# Minibinder design review: a peptidase S26 protein from Halteria grandinella

A phenylalanine in a proline-rich loop was the most distinctive residue of this site on the peptidase S26 domain-containing protein from Halteria grandinella. The starting binder had 71 residues in three helices. All structures and outcomes here were computed, and none was checked by experiment.

Target sequence: MSSLLRNLFSKHPEVVSTVKSTARDTYIALCLTGQLLTLAYLFDRYLFRLVGVKGPSMLPTIGERNNLLLLDCFTYAFLRSPQKNDIVVAENPFKPGHTLVKRVLYVEGEMAEVMDQRSQAYVSVVVPKGHVWIEGDNKSNSRDSRDFGPISVNLVDGVVRARVWPWELRQRLD

Starting binder: RYSYLEKLRRKGYSAKEAFEQAKKDFEETKKFYLDHMAKDKSPEERKKITEEIDKNWYNYYYDYFKEVSKQ

Structure prediction before any mutation:
């Protein structure tokens, strides 16, 4: 059996060449697949994440359904704190496990305005150290810092860089 | 699952230190809310809101704290 195959291969060099090429291509494909899976894991775990969006609070900037965002988790971990106009993903301070997608309007030391229900006038409050004030782009339909106050920067997971789905609406948002 | 605590763990906090820092941040945020956002509410309403906020936060992190304390 094996000697017959060996004789066949010695008499048909084009078959041997094809088998070697196929094996090499298969090996390369497996290596590239492994590298791609490793890169995807590292991006998801340490650098960038895909985040699904639900809700109308960021209209018209981000759609209320079927939007996937590219979240940069590296910048806030290693490079800088959240800055004015960043679109961030953060955890709700009073409902842990619930995430928010909002825009940073004010950073520490800046003044935000809160409606005083009794006077029906806006009162300024100073954003505390280590905190940011976030609001949805859809001001009339957003529960944000106007309702629960500023949030600690430690609750901010990362900065949104782009919408990547729907594909026809892909665009940078930073 | 506990992304906030895991973020702190990556910065070098122990599991217990991460929980204590998160608790500190929560209490500061709650104090700010009661002082500025809920100042117009009655004491009864403020107590009800505080109890709901505390329940949500401490119930969510209870399993984490219990596991960490056993290790």
């Amino acid at each position: 059996m094996s000697s017959l195959l060996r004789n066949l291969f010695s008499k048909h060099p084009e078959v041997v060449s094809t088998v070697k090429s196929t094996a090499r291509d298969t090996y390369i494909a497996l290596c590239l697949t492994g590298q791609l899976l490793t890169l995807a894991y590292l991006f998801d775990r340490y650098l960038f994440r895909l985040v699904g969006v639900k809700g109308p609070s960021m209209l018209p900037t981000i759609g209320e359904r079927n939007n996937l965002l590219l979240l940069d988790c590296f910048t806030y971990a290693f490079l800088r704190s959240p800055q004015k106009n960043d679109i961030v993903v953060a955890e709700n301070p009073f409902k842990p496990g619930h995430t928010l997608v909002k825009r940073v309007l004010y950073v520490e030391g800046e003044m935000a305005e809160v409606m005083d229900q009794r006077s029906q006038a806006y009162v300024s409050v100073v954003v505390p150290k280590g905190h940011v004030w976030i609001e949805g782009d859809n001001k009339s339909n957003s529960r944000d810092s106007r309702d629960f106050g500023p949030i600690s920067v430690n609750l901010v997971d990362g900065v949104v860089r782009a919408r990547v789905w729907p594909w026809e609406l892909r665009q940078r948002l930073d | 699952r506990y992304s906030y605590l895991e973020k702190l763990r990556r910065k070098g906090y122990s599991a217990k230190e991460a929980f204590e820092q998160a608790k500190k941040d929560f209490e500061e945020t709650k104090k700010f809310y009661l002082d500025h956002m809920a100042k117009d509410k009655s004491p009864e309403e403020r107590k009800k809101i505080t109890e709901e906020i505390d329940k949500n936060w401490y119930n969510y992190y209870y399993d984490y704290f219990k596991e960490v304390s056993k290790q």

That phenylalanine, target F94, met binder F26, T29, Y33 and I53. Binder helix 1 lay against target N154 to V156, helix 2 extended toward target V125 and W133, and helix 3 covered target P96. Every substitution below was made in the binder and judged against the parent sequence, meaning the best design up to that point.

## 1. Y4V, R10D and Y60L

With Y4V, R10D and Y60L made, binding was predicted to be poorer. Binder D10 gained a salt bridge to target R45, but the smaller V4 lost target N154 and L60 lost target G97. The lost packing may have outweighed the favorable charge pair.

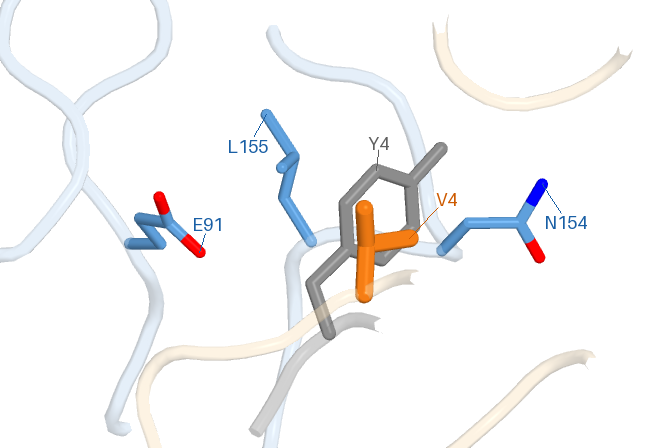
Y4V beside target E91, N154 and L155, with the old side chain gray, the new one orange and target residues blue. Here and below, any dashes link polar atoms that lie close in one sampled model; the description keeps to bonds found in a majority of the models.

## 2. T29V, F32Y and Y60R

For the T29V, F32Y and Y60R variant, the modelled interface bound far worse. In the parent sequence, T29 had touched target P93 and F94, F32 target V125, P128 and P150, and Y60 target P96 and G97. The variant could not be placed reliably, so its contacts offered no explanation.

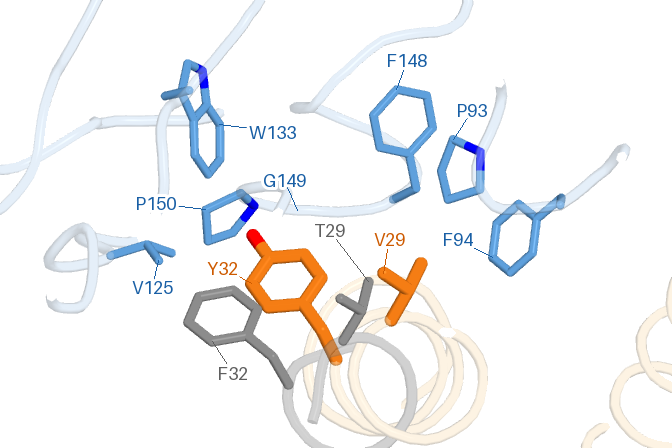
F32Y and T29V with target P93, F94, V125 and P150.

## 3. I53V, N56D and Y61E

I53V, N56D and Y61E probably left the binder holding the target far less tightly, according to the prediction. V53 still met target F94 and D56 rested against target P96, but E61 gave up the tyrosine's contact with that proline. Hydrogen bonds to target N154 and V156 also disappeared. Carboxylates may have suited the nonpolar proline ring poorly.

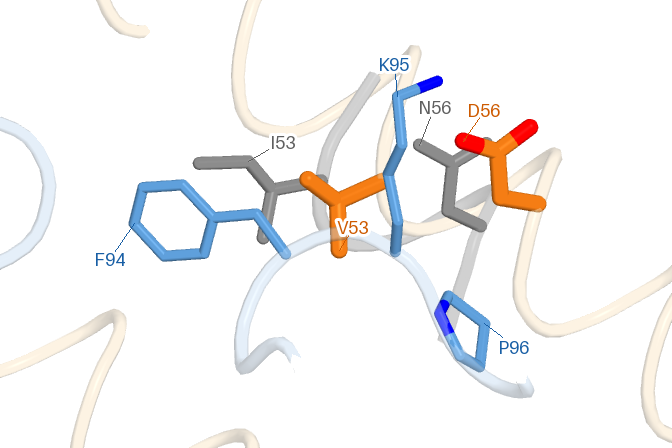
N56D and I53V beside target F94, K95 and P96.

## 4. K7G, K30Q and I53Q

K7G, K30Q and I53Q left an about equally good predicted binder, and the parent sequence was retained. G7 lost the lysine's hydrogen bond to the backbone of target V156, while Q53 maintained contact with target F94 and Q30 stayed marginal. That bond seemed dispensable here, although new contact between binder L8 and target N154 may have compensated.

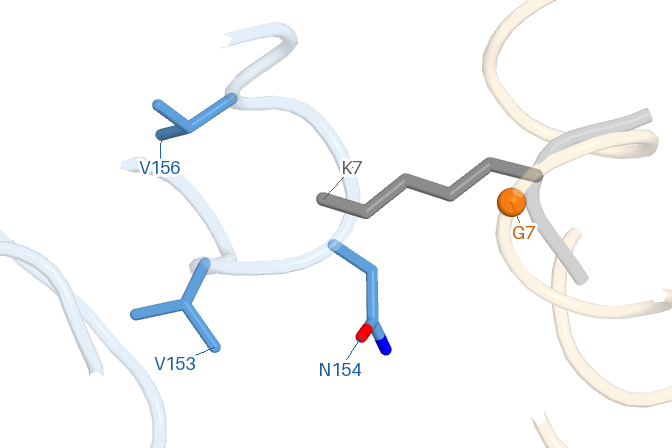
K7G near target V153, N154 and V156.

## 5. F26D, Y60D and Y61H

As a result of F26D, Y60D and Y61H, computed affinity fell sharply. No dependable binding arrangement emerged. The original rings had covered target F94, P96 and G97, so exchanging them for charged or more polar groups plausibly removed useful hydrophobic surface.

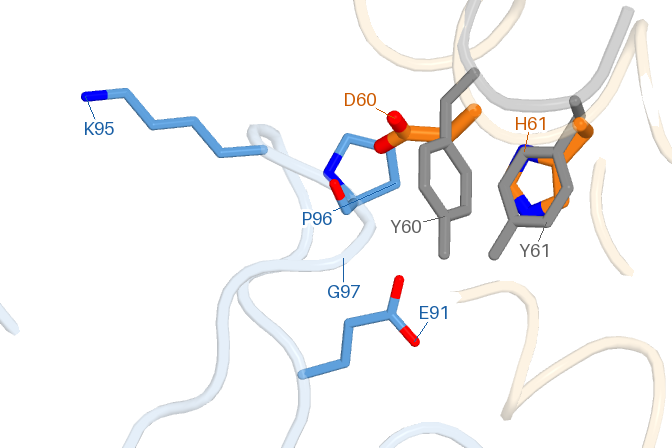
Y60D and Y61H, laid onto the parent's pose, near target K95, P96 and G97.

## 6. K30R, I53V and Y60R

Once K30R, I53V and Y60R were made, binding was expected to be much poorer. Binder positions 30 and 53 met target F94 much as before, whereas R60 kept target P96 but lost G97. A flat ring may have covered this turn better than a flexible, charged chain, though Y60R was not tested alone.

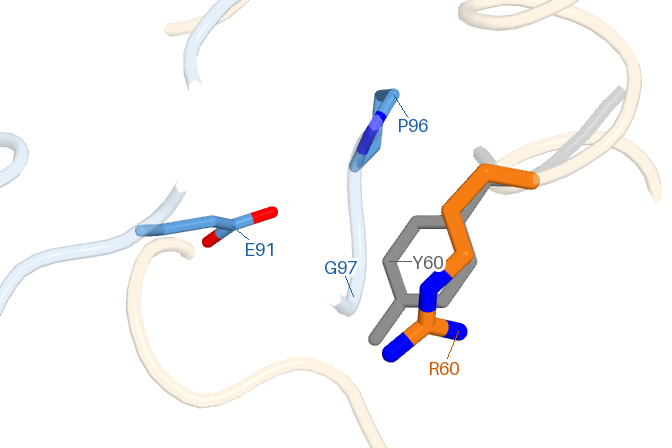
Y60R with target E91, P96 and G97.

## 7. D25S, M37F and Y61F

For the D25S, M37F and Y61F variant, predicted binding was far worse, and the binder's placement became uncertain. D25 had hydrogen-bonded to target N154, M37 had fitted against target V114, W133 and G149, and Y61 had touched target P96. A rigid ring may have fitted badly where methionine could bend, but the cause remained unresolved.

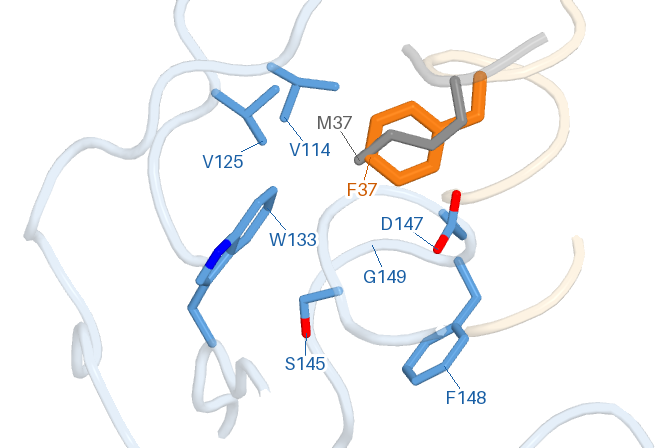
M37F among target V114, W133, F148 and G149.

## 8. S3R, L8F and T29H

S3R, L8F and T29H made the design a stronger binder in the model, and this variant became the parent sequence. H29 preserved contact with target P93 and F94, added I151, and hydrogen-bonded to the target backbone at F148 and P150. Histidine's ring can both pack and bond, which may have suited this junction of loops.

Binder R3 formed a salt bridge with target D157, despite approaching target R49, and F8 settled against target N154, which leucine had only grazed. Any of these could have contributed.

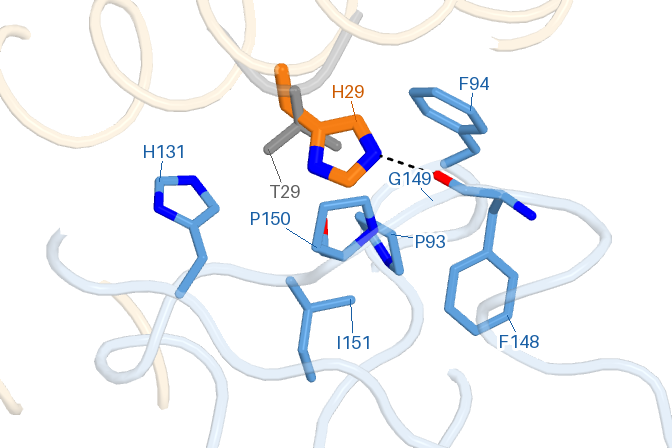
T29H among target P93, F94, F148, P150 and I151.

## 9. F8Y, M37N and D40S

After F8Y, M37N and D40S, predicted affinity roughly held, and none was carried forward. Y8 stayed against target N154. N37 exchanged methionine's packing for a hydrogen bond to the backbone of target R146 and contact with D147, while S40 removed a negative charge near target D116. Binder H29 lost its bond to target P150, so gains and losses may have cancelled.

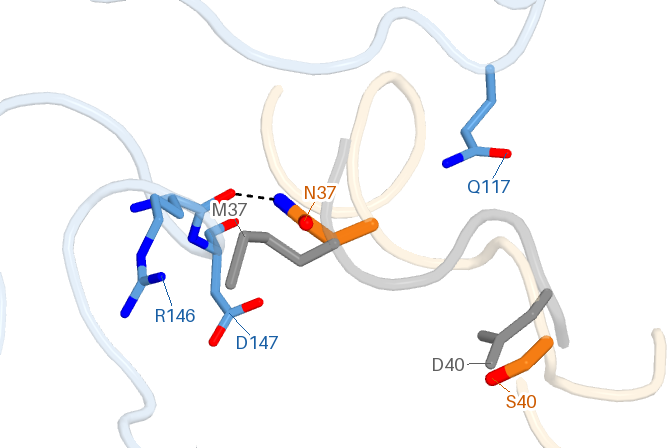
M37N and D40S near target Q117, R146 and D147, with the old binder laid onto the new pose.

## 10. Y4L, K41Y and V68I

With Y4L, K41Y and V68I in place, binding was predicted to be better, and all three entered the parent sequence. L4 touched both target N154 and L155, a reach that valine had lacked. Y41 added contact with target R118, whose positive, flat side chain may have preferred a ring to lysine. Binder I68 made no lasting contact, and the individual contributions were not separated.

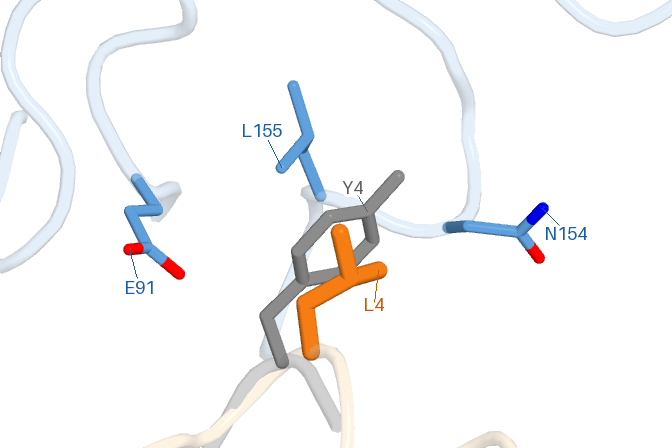
Y4L beside target E91, N154 and L155.

## 11. L4K, R10K and F26H

For the L4K, R10K and F26H variant, the computed interface bound worse. K4 lost target N154, H26 lost the phenylalanine's contact with target F94, and K10 still put a positive charge near target R45. Reduced nonpolar packing at binder positions 4 and 26 was a plausible cause, consistent with the variants containing Y4V and F26D.

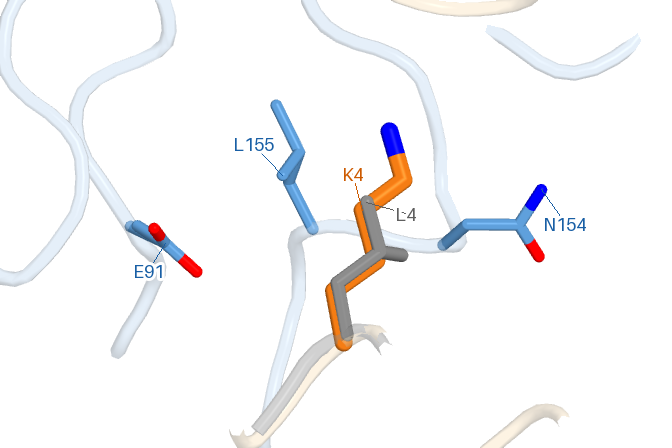
L4K beside target E91, N154 and L155.

## 12. R3V, K11V and Y33W

R3V, K11V and Y33W probably left modelled binding about as tight, and they were not adopted. The valines gave up a salt bridge to target D157 and hydrogen bonds to target T99 and N154. W33 kept target F94 and F148 and bonded to the backbone of target D147. Either that bond compensated, or the lost polar contacts had contributed little.

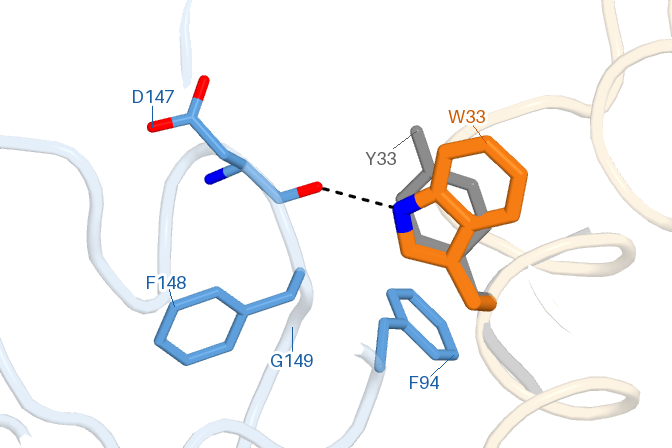
Y33W with target F94, D147, F148 and G149.

## 13. R10L, K11L and W57T

R10L, K11L and W57T left a much weaker predicted binder. L10 removed a like-charge pairing with target R45, but L11 lost the bond to target N154, and T57 scarcely reached target P96. Because variant 12 had tolerated losing K11, removal of the broad tryptophan ring was the likelier cause.

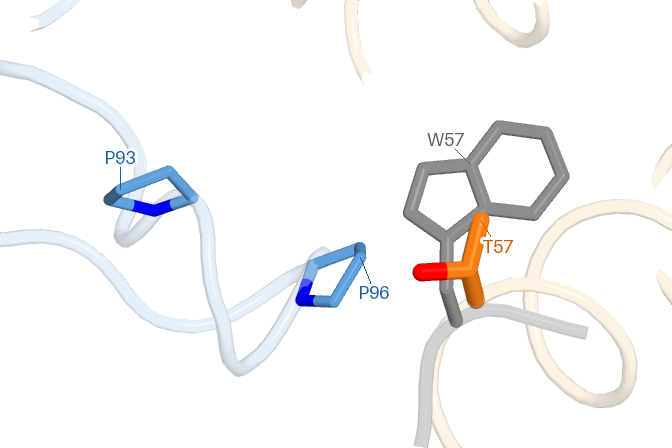
W57T near target P93 and P96.

## 14. R3Y, H29N and Y41L

As a result of R3Y, H29N and Y41L, expected affinity decreased. N29 hydrogen-bonded to target H131 but lost target P93 and the backbone bonds to F148 and P150. Binder positions 3 and 7 both lost their salt bridges to target D157, while L41 still met target R118. The earlier tolerance of R3V pointed toward the histidine, without isolating it.

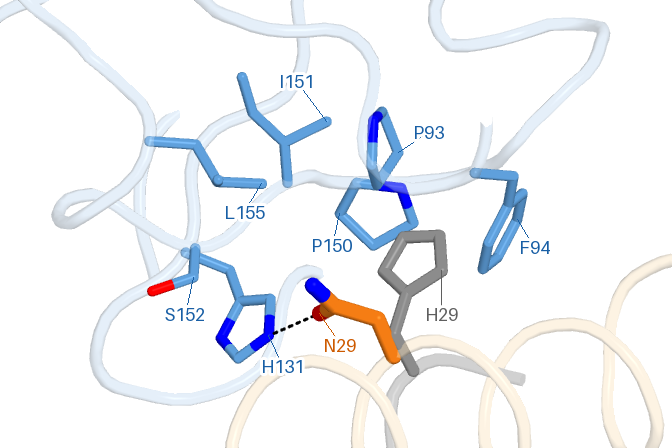
H29N among target P93, F94, H131 and P150.

## 15. F32Y, Y41S and I53V

When F32Y, Y41S and I53V were made, predicted binding was comparable, so the parent sequence stood. Y32 kept its packing and added a bond to the backbone of target V126, S41 largely withdrew from target R118, and V53 retained target F94. This suggested that F32Y and I53V had not driven the large losses in variants 2, 3 and 6, although the parent differed.

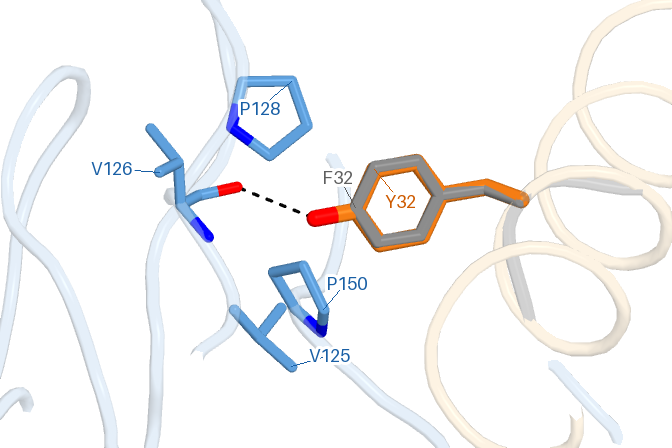
F32Y with target V125, V126, P128 and P150.

## 16. E6R, K7L and I53Y

For the E6R, K7L and I53Y variant, the modelled interface bound far worse. R6 brought positive charge against target R49, and L7 lost the lysine's salt bridge to target D157 and backbone bonds to target N154 and V156. Y53 still touched target F94. Since K7G had been tolerated in an earlier parent, a wider disturbance of helix 1 seemed likely, as binder L4 also left target N154 and L155.

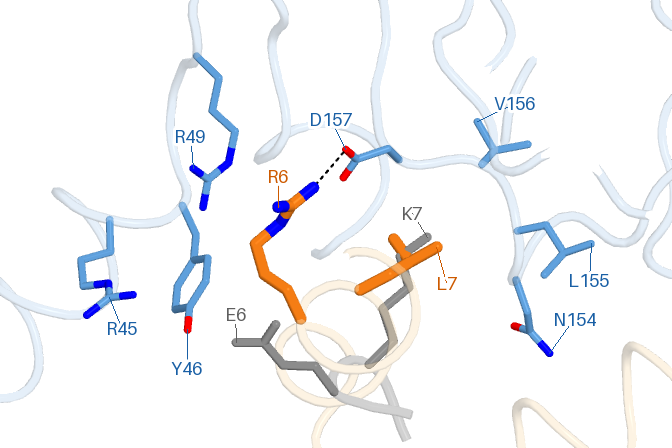
K7L and E6R near target R49, N154, V156 and D157.

## What the target wanted

The best predicted design was variant 10, which carried S3R, Y4L, L8F, T29H, K41Y and V68I and had a confidently modelled interface.

Final binder: RYRLLEKFRRKGYSAKEAFEQAKKDFEEHKKFYLDHMAKDYSPEERKKITEEIDKNWYNYYYDYFKEISKQ

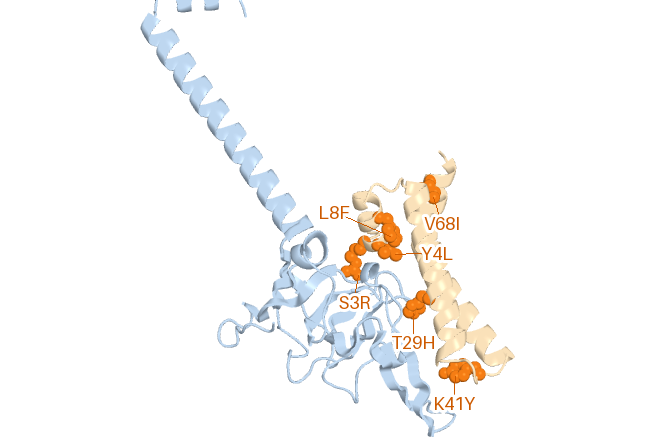
The final complex, with the target pale blue, the binder pale orange and side chains that differ from the start as orange spheres.

The predictions favored aromatic cover for the target's F94 to G97 loop, supplied by binder F26, Y33, W57, Y60 and Y61. They also favored histidine at binder position 29, within reach of the backbone of target F148 and P150, and leucine at position 4, spanning target N154 and L155. Basic residues at binder positions 3 and 7 complemented target D157, though each was replaced once without a net penalty. Binder positions 32 and 33 accepted other aromatics, and position 53 accepted valine or glutamine.

Because substitutions always came in groups, these preferences remained inferences. The predictions argued against small or charged replacements for the rings around target P96 and polar residues at binder position 26, and more tentatively against a rigid ring at position 37 or added positive charge at position 6, beside target R49.